The target is a type IV toxin-antitoxin system AbiEi family antitoxin domain-containing protein from Gammaproteobacteria.

Target sequence: MYTRSFEKLAHHLKSGHVYRREDLAPYSKAVDRDLMRLSVEGLLEKVAPGLYYAPKASRFGHLPPNDKDLVKAFLRDDDFLLLSWNDYNSLGLGLTQLYNRTVVYNYKRHGVFKLGNKAFDFRRPARGFPKKLTPAFLLVDLLNNLNELADENVEALKAKIKNKLSDDLLKQAAGCAKQYGKVATKKFFAELA

Starting minibinder: SMEQFLKDLIQDLEDLHAYYSGEANKNKGDKKLTKENFAKQMIVFNALLIARAALKKVQKANQ

Structure prediction before any mutation:
């Protein structure tokens, strides 16, 4: 009975969650029809082939799907690190451009994939990546990717790093660079010592 | 408790960060609005770093 199947699937949904089709199929006798109806009614949003988001409201408005939940569902894996290149600006270095790129360091995928309204750049770095994002790793990653940050004056940026960032952060980043830094990044921190 | 207060604050900041990210991505055709929303997102991210560091200090002090 399709109406009862639809209601059962709808009652399973939790606002703010990302679901794979395969995880929803057991709750419906006609899952693709029920997913289409839920999408038309605004109770789900298709965010990629086989991936669905149950919209969440907040005091600020409707929220997009959580990036970690999207990537976890897409990869079928939780061993990854998310980083937005705009997050580099949180270091207080006065970067002159806004970069619309979110990088996913991971072990499974390479390339750019659209999940929901957002493109994610999946990379498999030879040097690996840490379990969590820190200001120290952000700085190391910024230095590793300097050649991709178009229109930045590299020498001015290096001077700002030396003059604006705390000695504690620079020490932490130097340690982080031992594992995750490119040769030029390691040399940069060695010359600060 | 201070720990619970900071956890609640961090949740609100995470929601606000997500909200601005979503608004920027929805409005890709309006470069001014996109830049404004990304800038707000970056400010909120920096506030998140500060709040998370404060929570870590409170948790260590409670050991």
């Amino acid at each position: 009975m399709y109406t009862r199947s639809f209601e059962k699937l709808a009652h399973h949904l939790k606002s703010g969650h990302v679901y794979r089709r395969e995880d929803l199929a057991p709750y419906s006798k006609a899952v693709d029809r029920d997913l289409m109806r839920l999408s038309v009614e605004g109770l789900l949003e298709k965010v990629a082939p086989g991936l669905y988001y149950a919209p969440k409201a907040s005091r600020f408005g409707h929220l997009p799907p959580n990036d970690k939940d999207l990537v976890k569902a897409f990869l079928r894996d939780d061993d990854f690190l998310l980083l937005s290149w705009n997050d580099y600006n949180s270091l207080g270095l006065g970067l002159t451009q806004l970069y619309n790129r979110t990088v996913v360091y991971n072990y499974k995928r390479h390339g750019v994939f659209k999940l929901g309204n957002k493109a994610f750049d999946f990379r498999r770095p030879a040097r690996g990546f840490p379990k969590k994002l820190t200001p120290a790793f952000l700085l190391v990653d910024l230095l590793n990717n300097l050649n991709e940050l178009a229109d930045e004056n590299v020498e001015a940026l290096k001077a700002k790093i030396k003059n604006k960032l705390s000695d504690d952060l620079l020490k932490q980043a130097a340690g982080c660079a031992k594992q995750y830094g490119k040769v030029a990044t390691k040399k940069f921190f060695a010359e600060l010592a | 408790s201070m720990e619970q207060f900071l956890k609640d604050l961090i949740q609100d900041l995470e929601d606000l960060h997500a909200y601005y990210s979503g608004e920027a991505n929805k409005n890709k055709g309006d470069k001014k609005l996109t830049k404004e929303n990304f800038a707000k997102q970056m400010i909120v991210f920096n506030a998140l770093l500060i709040a998370r560091a404060a929570l870590k200090k409170v948790q260590k002090a409670n050991q």

Every structure here is a computer model of target and binder together, and every binding outcome is predicted from those models rather than measured.

## Variant 1: positions 15 and 39

We begin with D15I and A39W, and predicted affinity decreases sharply. In the starting binder, Asp15 on the first helix lies against the target's Phe60 and Leu63, while Ala39 on the second just grazes its Leu98. The variant cannot be placed reliably on the target. Branched isoleucine or bulky tryptophan may fit poorly, but we cannot separate them. The start remains our working design.

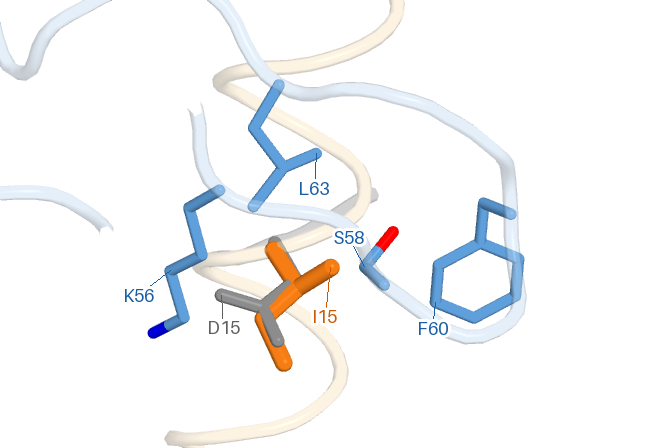
D15I, overlaid on the earlier pose near target Phe60 and Leu63, with the old side chain gray, the new one orange and target residues blue. Only one of the repeated predictions is pictured each time, with dashes for its possible hydrogen bonds; the text follows the consensus of the predictions, so the two can differ.

## Variant 2: positions 15 and 49

D15L with L49N also brings a large decrease in predicted affinity, with no dependable binding mode. Leucine might seem a natural partner for the target's Phe60 and Leu63, yet a second hydrophobic replacement for binder Asp15 has now been part of a loss. Binder Leu49 only brushes target Ser90, so a polar asparagine there could instead be disturbing the binder's own packing.

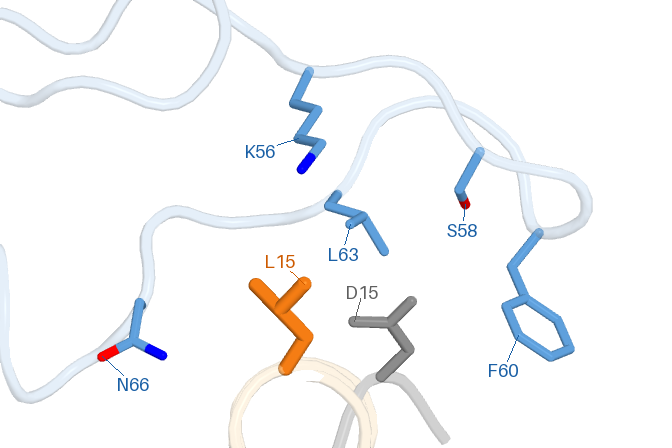
D15L beside target Ser58, Phe60 and Leu63.

## Variant 3: positions 17, 25, 38 and 42

Next come H17Q, N25D, F38Y and M42Q, and predicted affinity increases. Binder Asp25 keeps the asparagine's contacts with target Asn117 and Lys118, and its negative charge may suit that lysine. The binder's ring at 38 shifts from target Asn100 to Leu98. Its Gln42 gives up methionine's contacts with target Asn86, Asp87 and Asn89, and position 17 stays off the interface. No single mutation can claim the gain, and all four enter the working design.

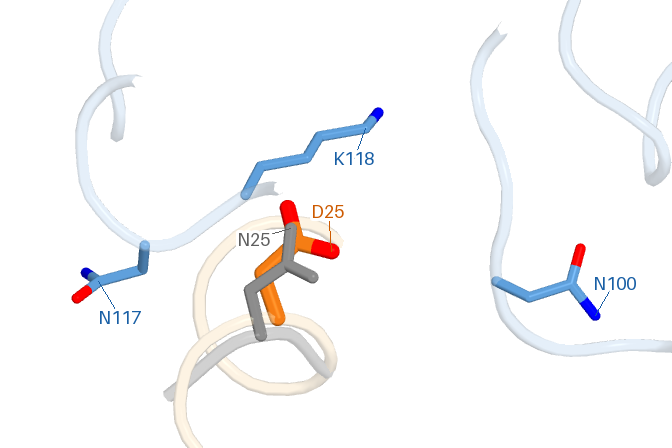
N25D near target Asn117 and Lys118.

## Variant 4: positions 12, 16, 18 and 26

With D12E, L16F, A18S and K26H, predicted affinity decreases steeply. In the working design, Asp12 forms a salt bridge with target Arg59, and both it and Leu16 touch target Phe60. Binder Ala18 skims target Leu63 and Pro64, and binder Lys26 meets target Asn117. Larger side chains at 12 and 16 may crowd Phe60, but the variant's placement is too uncertain to tell.

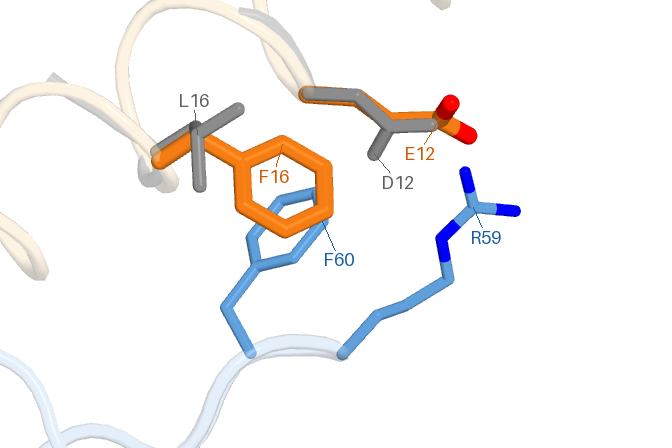
L16F and D12E, overlaid on the earlier pose at target Arg59 and Phe60.

## Variant 5: positions 12, 37, 42 and 46

Predicted affinity decreases for D12E, N37L, Q42E and N46D. Binder Glu12 preserves the salt bridge to target Arg59 but loses the contact with Phe60, and binder Asp15 slips away from target Ser58. The binder's Glu42 now reaches target Trp85, while its positions 37 and 46 stay out of contact. Perhaps the longer acid at 12 holds the first helix less snugly against this target loop.

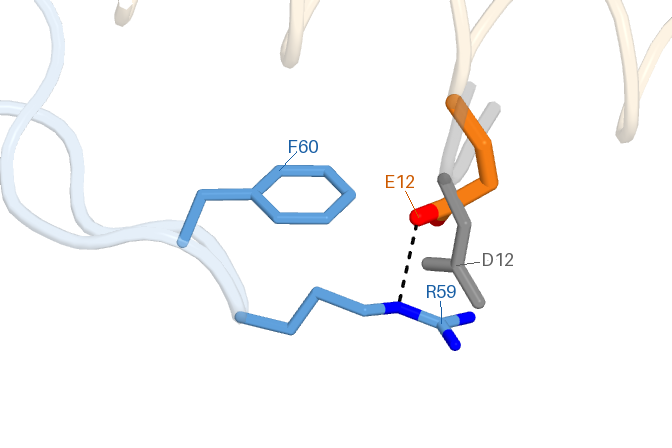
D12E beside target Arg59 and Phe60.

## Variant 6: positions 20 and 34

Y20L and T34V together increase predicted affinity. Neither binder position touches the target consistently, before or after, so the contacts offer no explanation. The two aliphatic side chains might help the binder's helices settle together. We carry both forward in the working design.

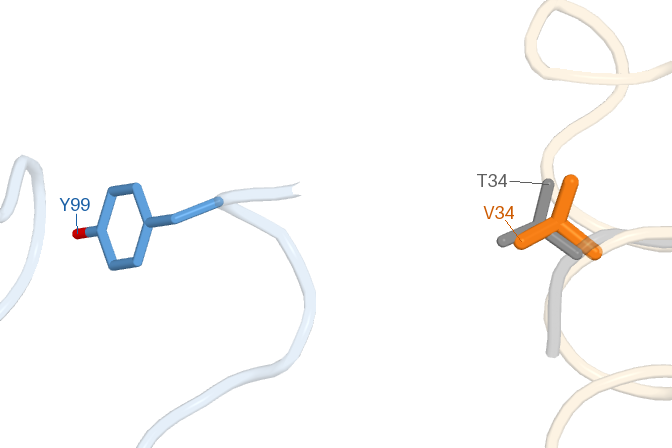
T34V, shown with target Tyr99.

## Variant 7: positions 15, 19, 25 and 38

Now take D15A, Y19S, D25G and Y38F: predicted affinity decreases greatly. The working design sets Asp15 against target Ser58, Phe60 and Leu63, Tyr19 against Phe60 and Gly61, and Asp25 against Asn117 and Lys118. Its Tyr38 has only a glancing contact with target Asn100. Shrinking three interface side chains at once plausibly removes too much surface, and the model finds no convincing complex.

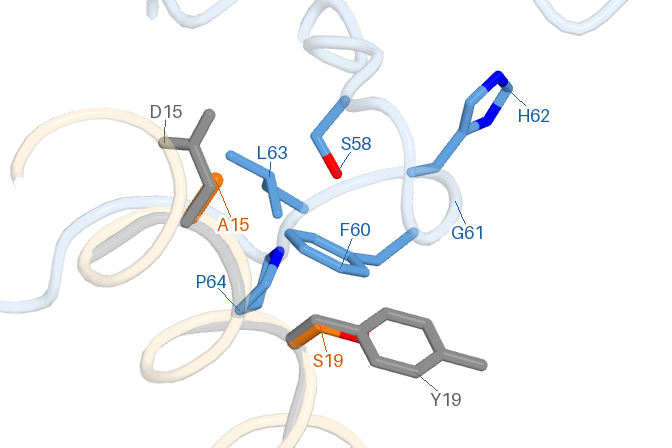
D15A and Y19S, overlaid on the earlier pose along the target loop from Ser58 to Pro64.

## Variant 8: positions 16 and 26

For L16A plus K26I, we see a decrease in predicted affinity. Binder Ala16 still touches target Phe60, and binder Ile26 actually sits more closely against target Asn117 than the lysine does. But touching a ring is different from covering it. Alanine offers far less nonpolar surface than leucine, a possible cause that this pair does not isolate.

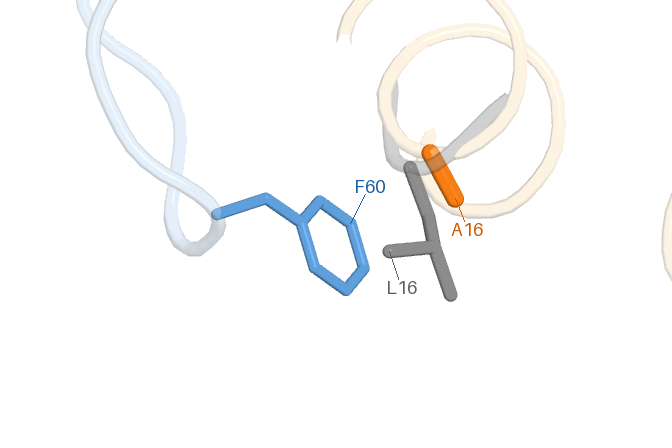
L16A next to target Phe60.

## Variant 9: positions 21, 41 and 46

S21Q, Q41V and N46D increase predicted affinity. None of these binder positions has a lasting contact beforehand. Now the longer Gln21 hydrogen-bonds to target Asn86, and Val41 lays its nonpolar surface against target Trp85. Binder Asp46 still makes no contact.

Other binder residues join in: Ala18 settles against target Pro64, Val34 against Tyr99, and Tyr38 against Trp85. The gain likely reflects this broader fit, and all three mutations join the working design.

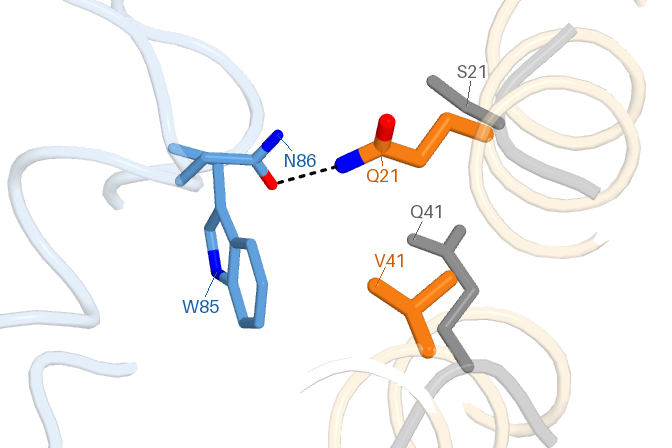
S21Q and Q41V near target Trp85 and Asn86.

## Variant 10: positions 12 and 45

Combine D12L with F45N, and predicted affinity decreases. Binder Leu12 touches target Arg59 and Phe60 but has no charge for a salt bridge. Binder Phe45 rests on target Asn86 and Ser90, and the smaller asparagine loses both.

The binder's Gln21 also loses its hydrogen bond, its Tyr38 and Val41 leave target Trp85, and its Lys28 comes near the like-charged target Lys114. Either mutation could be unseating the binder.

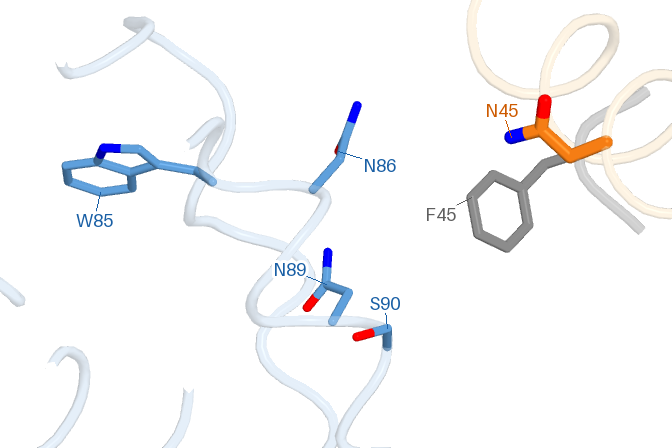
F45N near target Trp85, Asn86, Asn89 and Ser90.

## Variant 11: positions 16, 19, 21 and 38

A large decrease in predicted affinity follows L16A, Y19R, Q21S and Y38W. In the working design, Leu16 and Tyr19 cover target Phe60, Gln21 bonds to target Asn86, and Tyr38 contacts target Trp85 and Tyr99. Arginine trades a ring for a charge, serine is probably too short, and tryptophan may be too wide. With no trustworthy pose, these remain hypotheses.

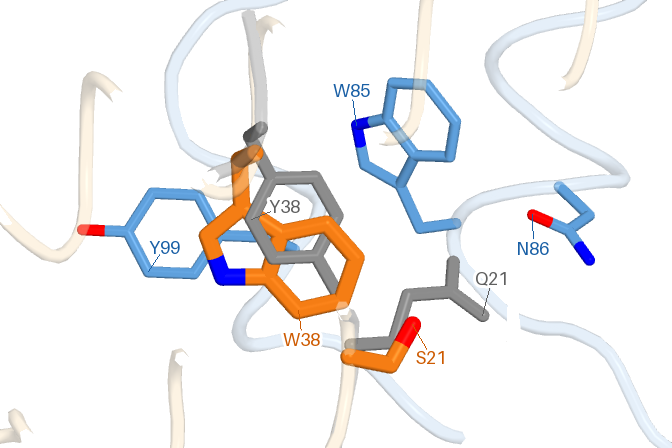
Y38W and Q21S, overlaid on the earlier pose near target Trp85, Asn86 and Tyr99.

## Variant 12: positions 12, 28 and 42

D12E, K28S and Q42K decrease predicted affinity. Binder Glu12 again keeps the salt bridge to target Arg59, but two hydrogen bonds disappear. Lys28, in the binder's loop, donates one to the backbone of target Asn117, which serine does not reach. Binder Gln42 makes the other with target Asn89, whereas lysine only skims Asn89 and Trp85. Those losses may account for the result.

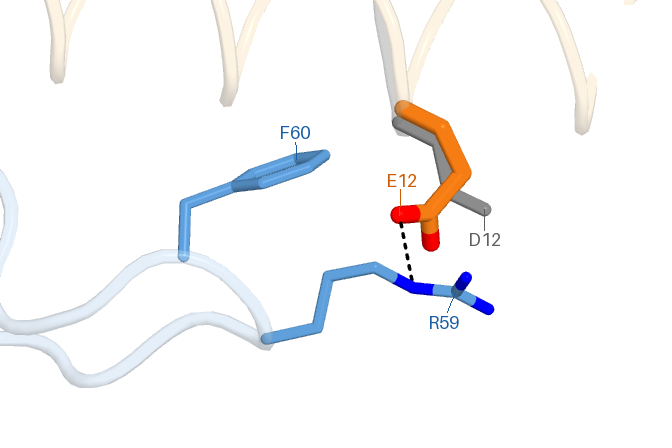
D12E with target Arg59 and Phe60.

## Variant 13: positions 26 and 28

With K26Q and K28I, predicted affinity decreases by a wide margin. Binder Gln26 maintains contact with target Asn117, but the Ile28 side chain cannot donate a hydrogen bond and leaves the target. Farther off, binder Gln21 loses target Asn86, and binder Tyr38 and Val41 lose Trp85. This suggests the loop lysine helps position the whole binder, although two positive charges go at once.

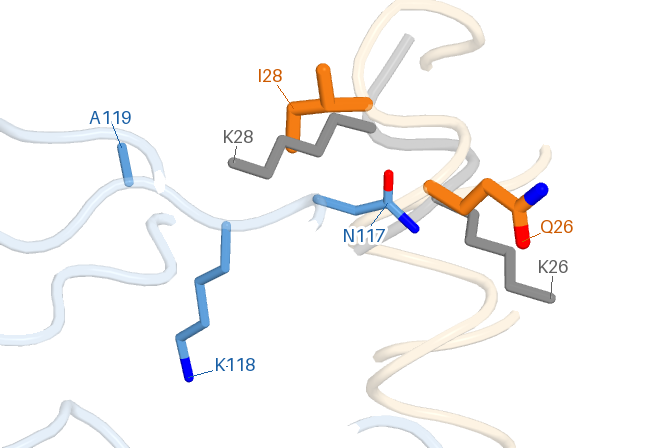
K28I and K26Q near target Asn117, Lys118 and Ala119.

## Variant 14: positions 15, 16 and 19

Predicted affinity decreases dramatically under D15V, L16N and Y19I. All three binder positions meet target Phe60 in the working design, and afterward no binding mode is credible. Asparagine makes a hydrophobic contact polar, isoleucine removes an aromatic ring, and both valine and isoleucine branch near the backbone, which helices tend to disfavor. Any of these could contribute.

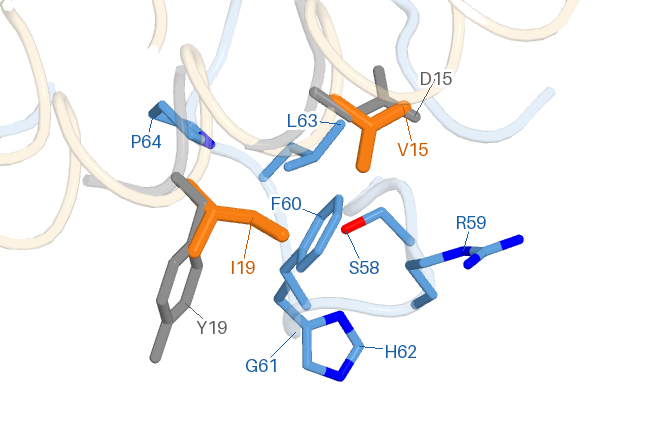
Y19I and D15V, overlaid on the earlier pose around target Phe60, Gly61 and Leu63.

## Variant 15: positions 12, 28, 41 and 45

D12Q, K28Y, V41D and F45S produce a large decrease in predicted affinity. Binder Gln12 touches target Arg59 without a salt bridge, and binder Tyr28 loses the bond to target Asn117. The polar replacements at 41 and 45 abandon target Trp85, Asn86 and Ser90. Binder Gln21 loses its hydrogen bond too, and binder Val34 and Tyr38 leave target Tyr99. The binder appears to loosen at several sites together.

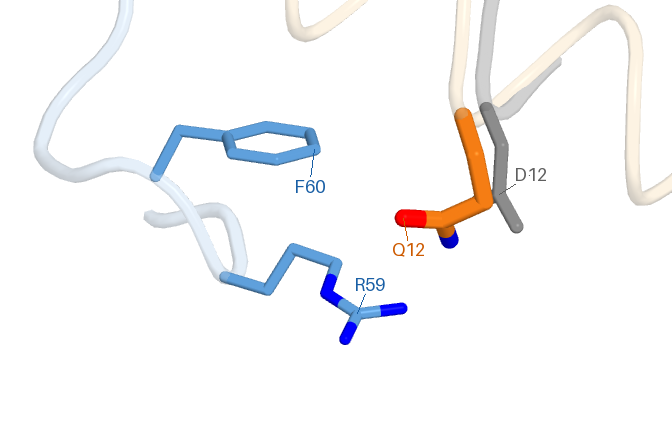
D12Q beside target Arg59 and Phe60.

## What the target wants

The best design is variant 9, which accumulates H17Q, Y20L, S21Q, N25D, T34V, F38Y, Q41V, M42Q and N46D. Its predicted affinity is far above the start's, and its interface is modeled with confidence.

Final minibinder: SMEQFLKDLIQDLEDLQAYLQGEADKNKGDKKLVKENYAKVQIVFDALLIARAALKKVQKANQ

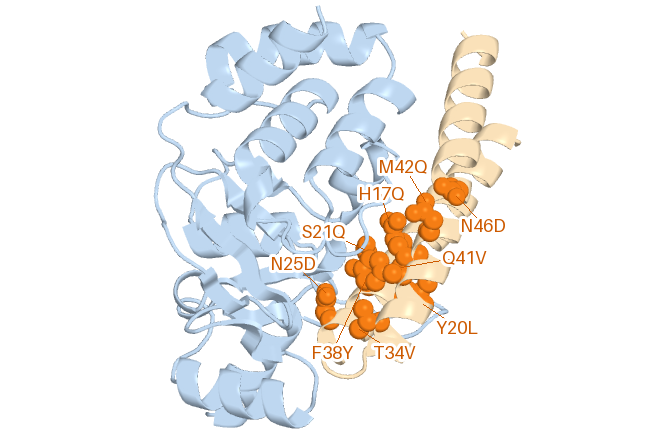
The final complex, with the target pale blue, the binder pale orange and side chains that differ from the start as orange spheres.

Mutations always come in groups here, so our preferences for individual positions are inferences. On the binder's first helix, the predictions favor a short acid at 12 for target Arg59, then Asp15, Leu16 and aromatic Tyr19 around target Phe60, with small Ala18 against Pro64. Every variant that replaces Asp15 loses its reliable pose.

Toward the binder's loop, they favor glutamine at 21 to reach target Asn86, Asp25 and Lys26 beside target Asn117, and a long hydrogen-bond donor, Lys28, for that residue's backbone. On the second helix, they favor nonpolar and aromatic surface: Val34, Tyr38 and Val41 over target Tyr99 and Trp85, and Phe45 over target Asn86 and Ser90. Neutral Gln42 adds a hydrogen bond to target Asn89.

The predictions argue against lengthening or neutralizing the binder's Asp12, reshaping its side chains around target Phe60, removing its Lys28, or putting small polar residues at its positions 41 and 45.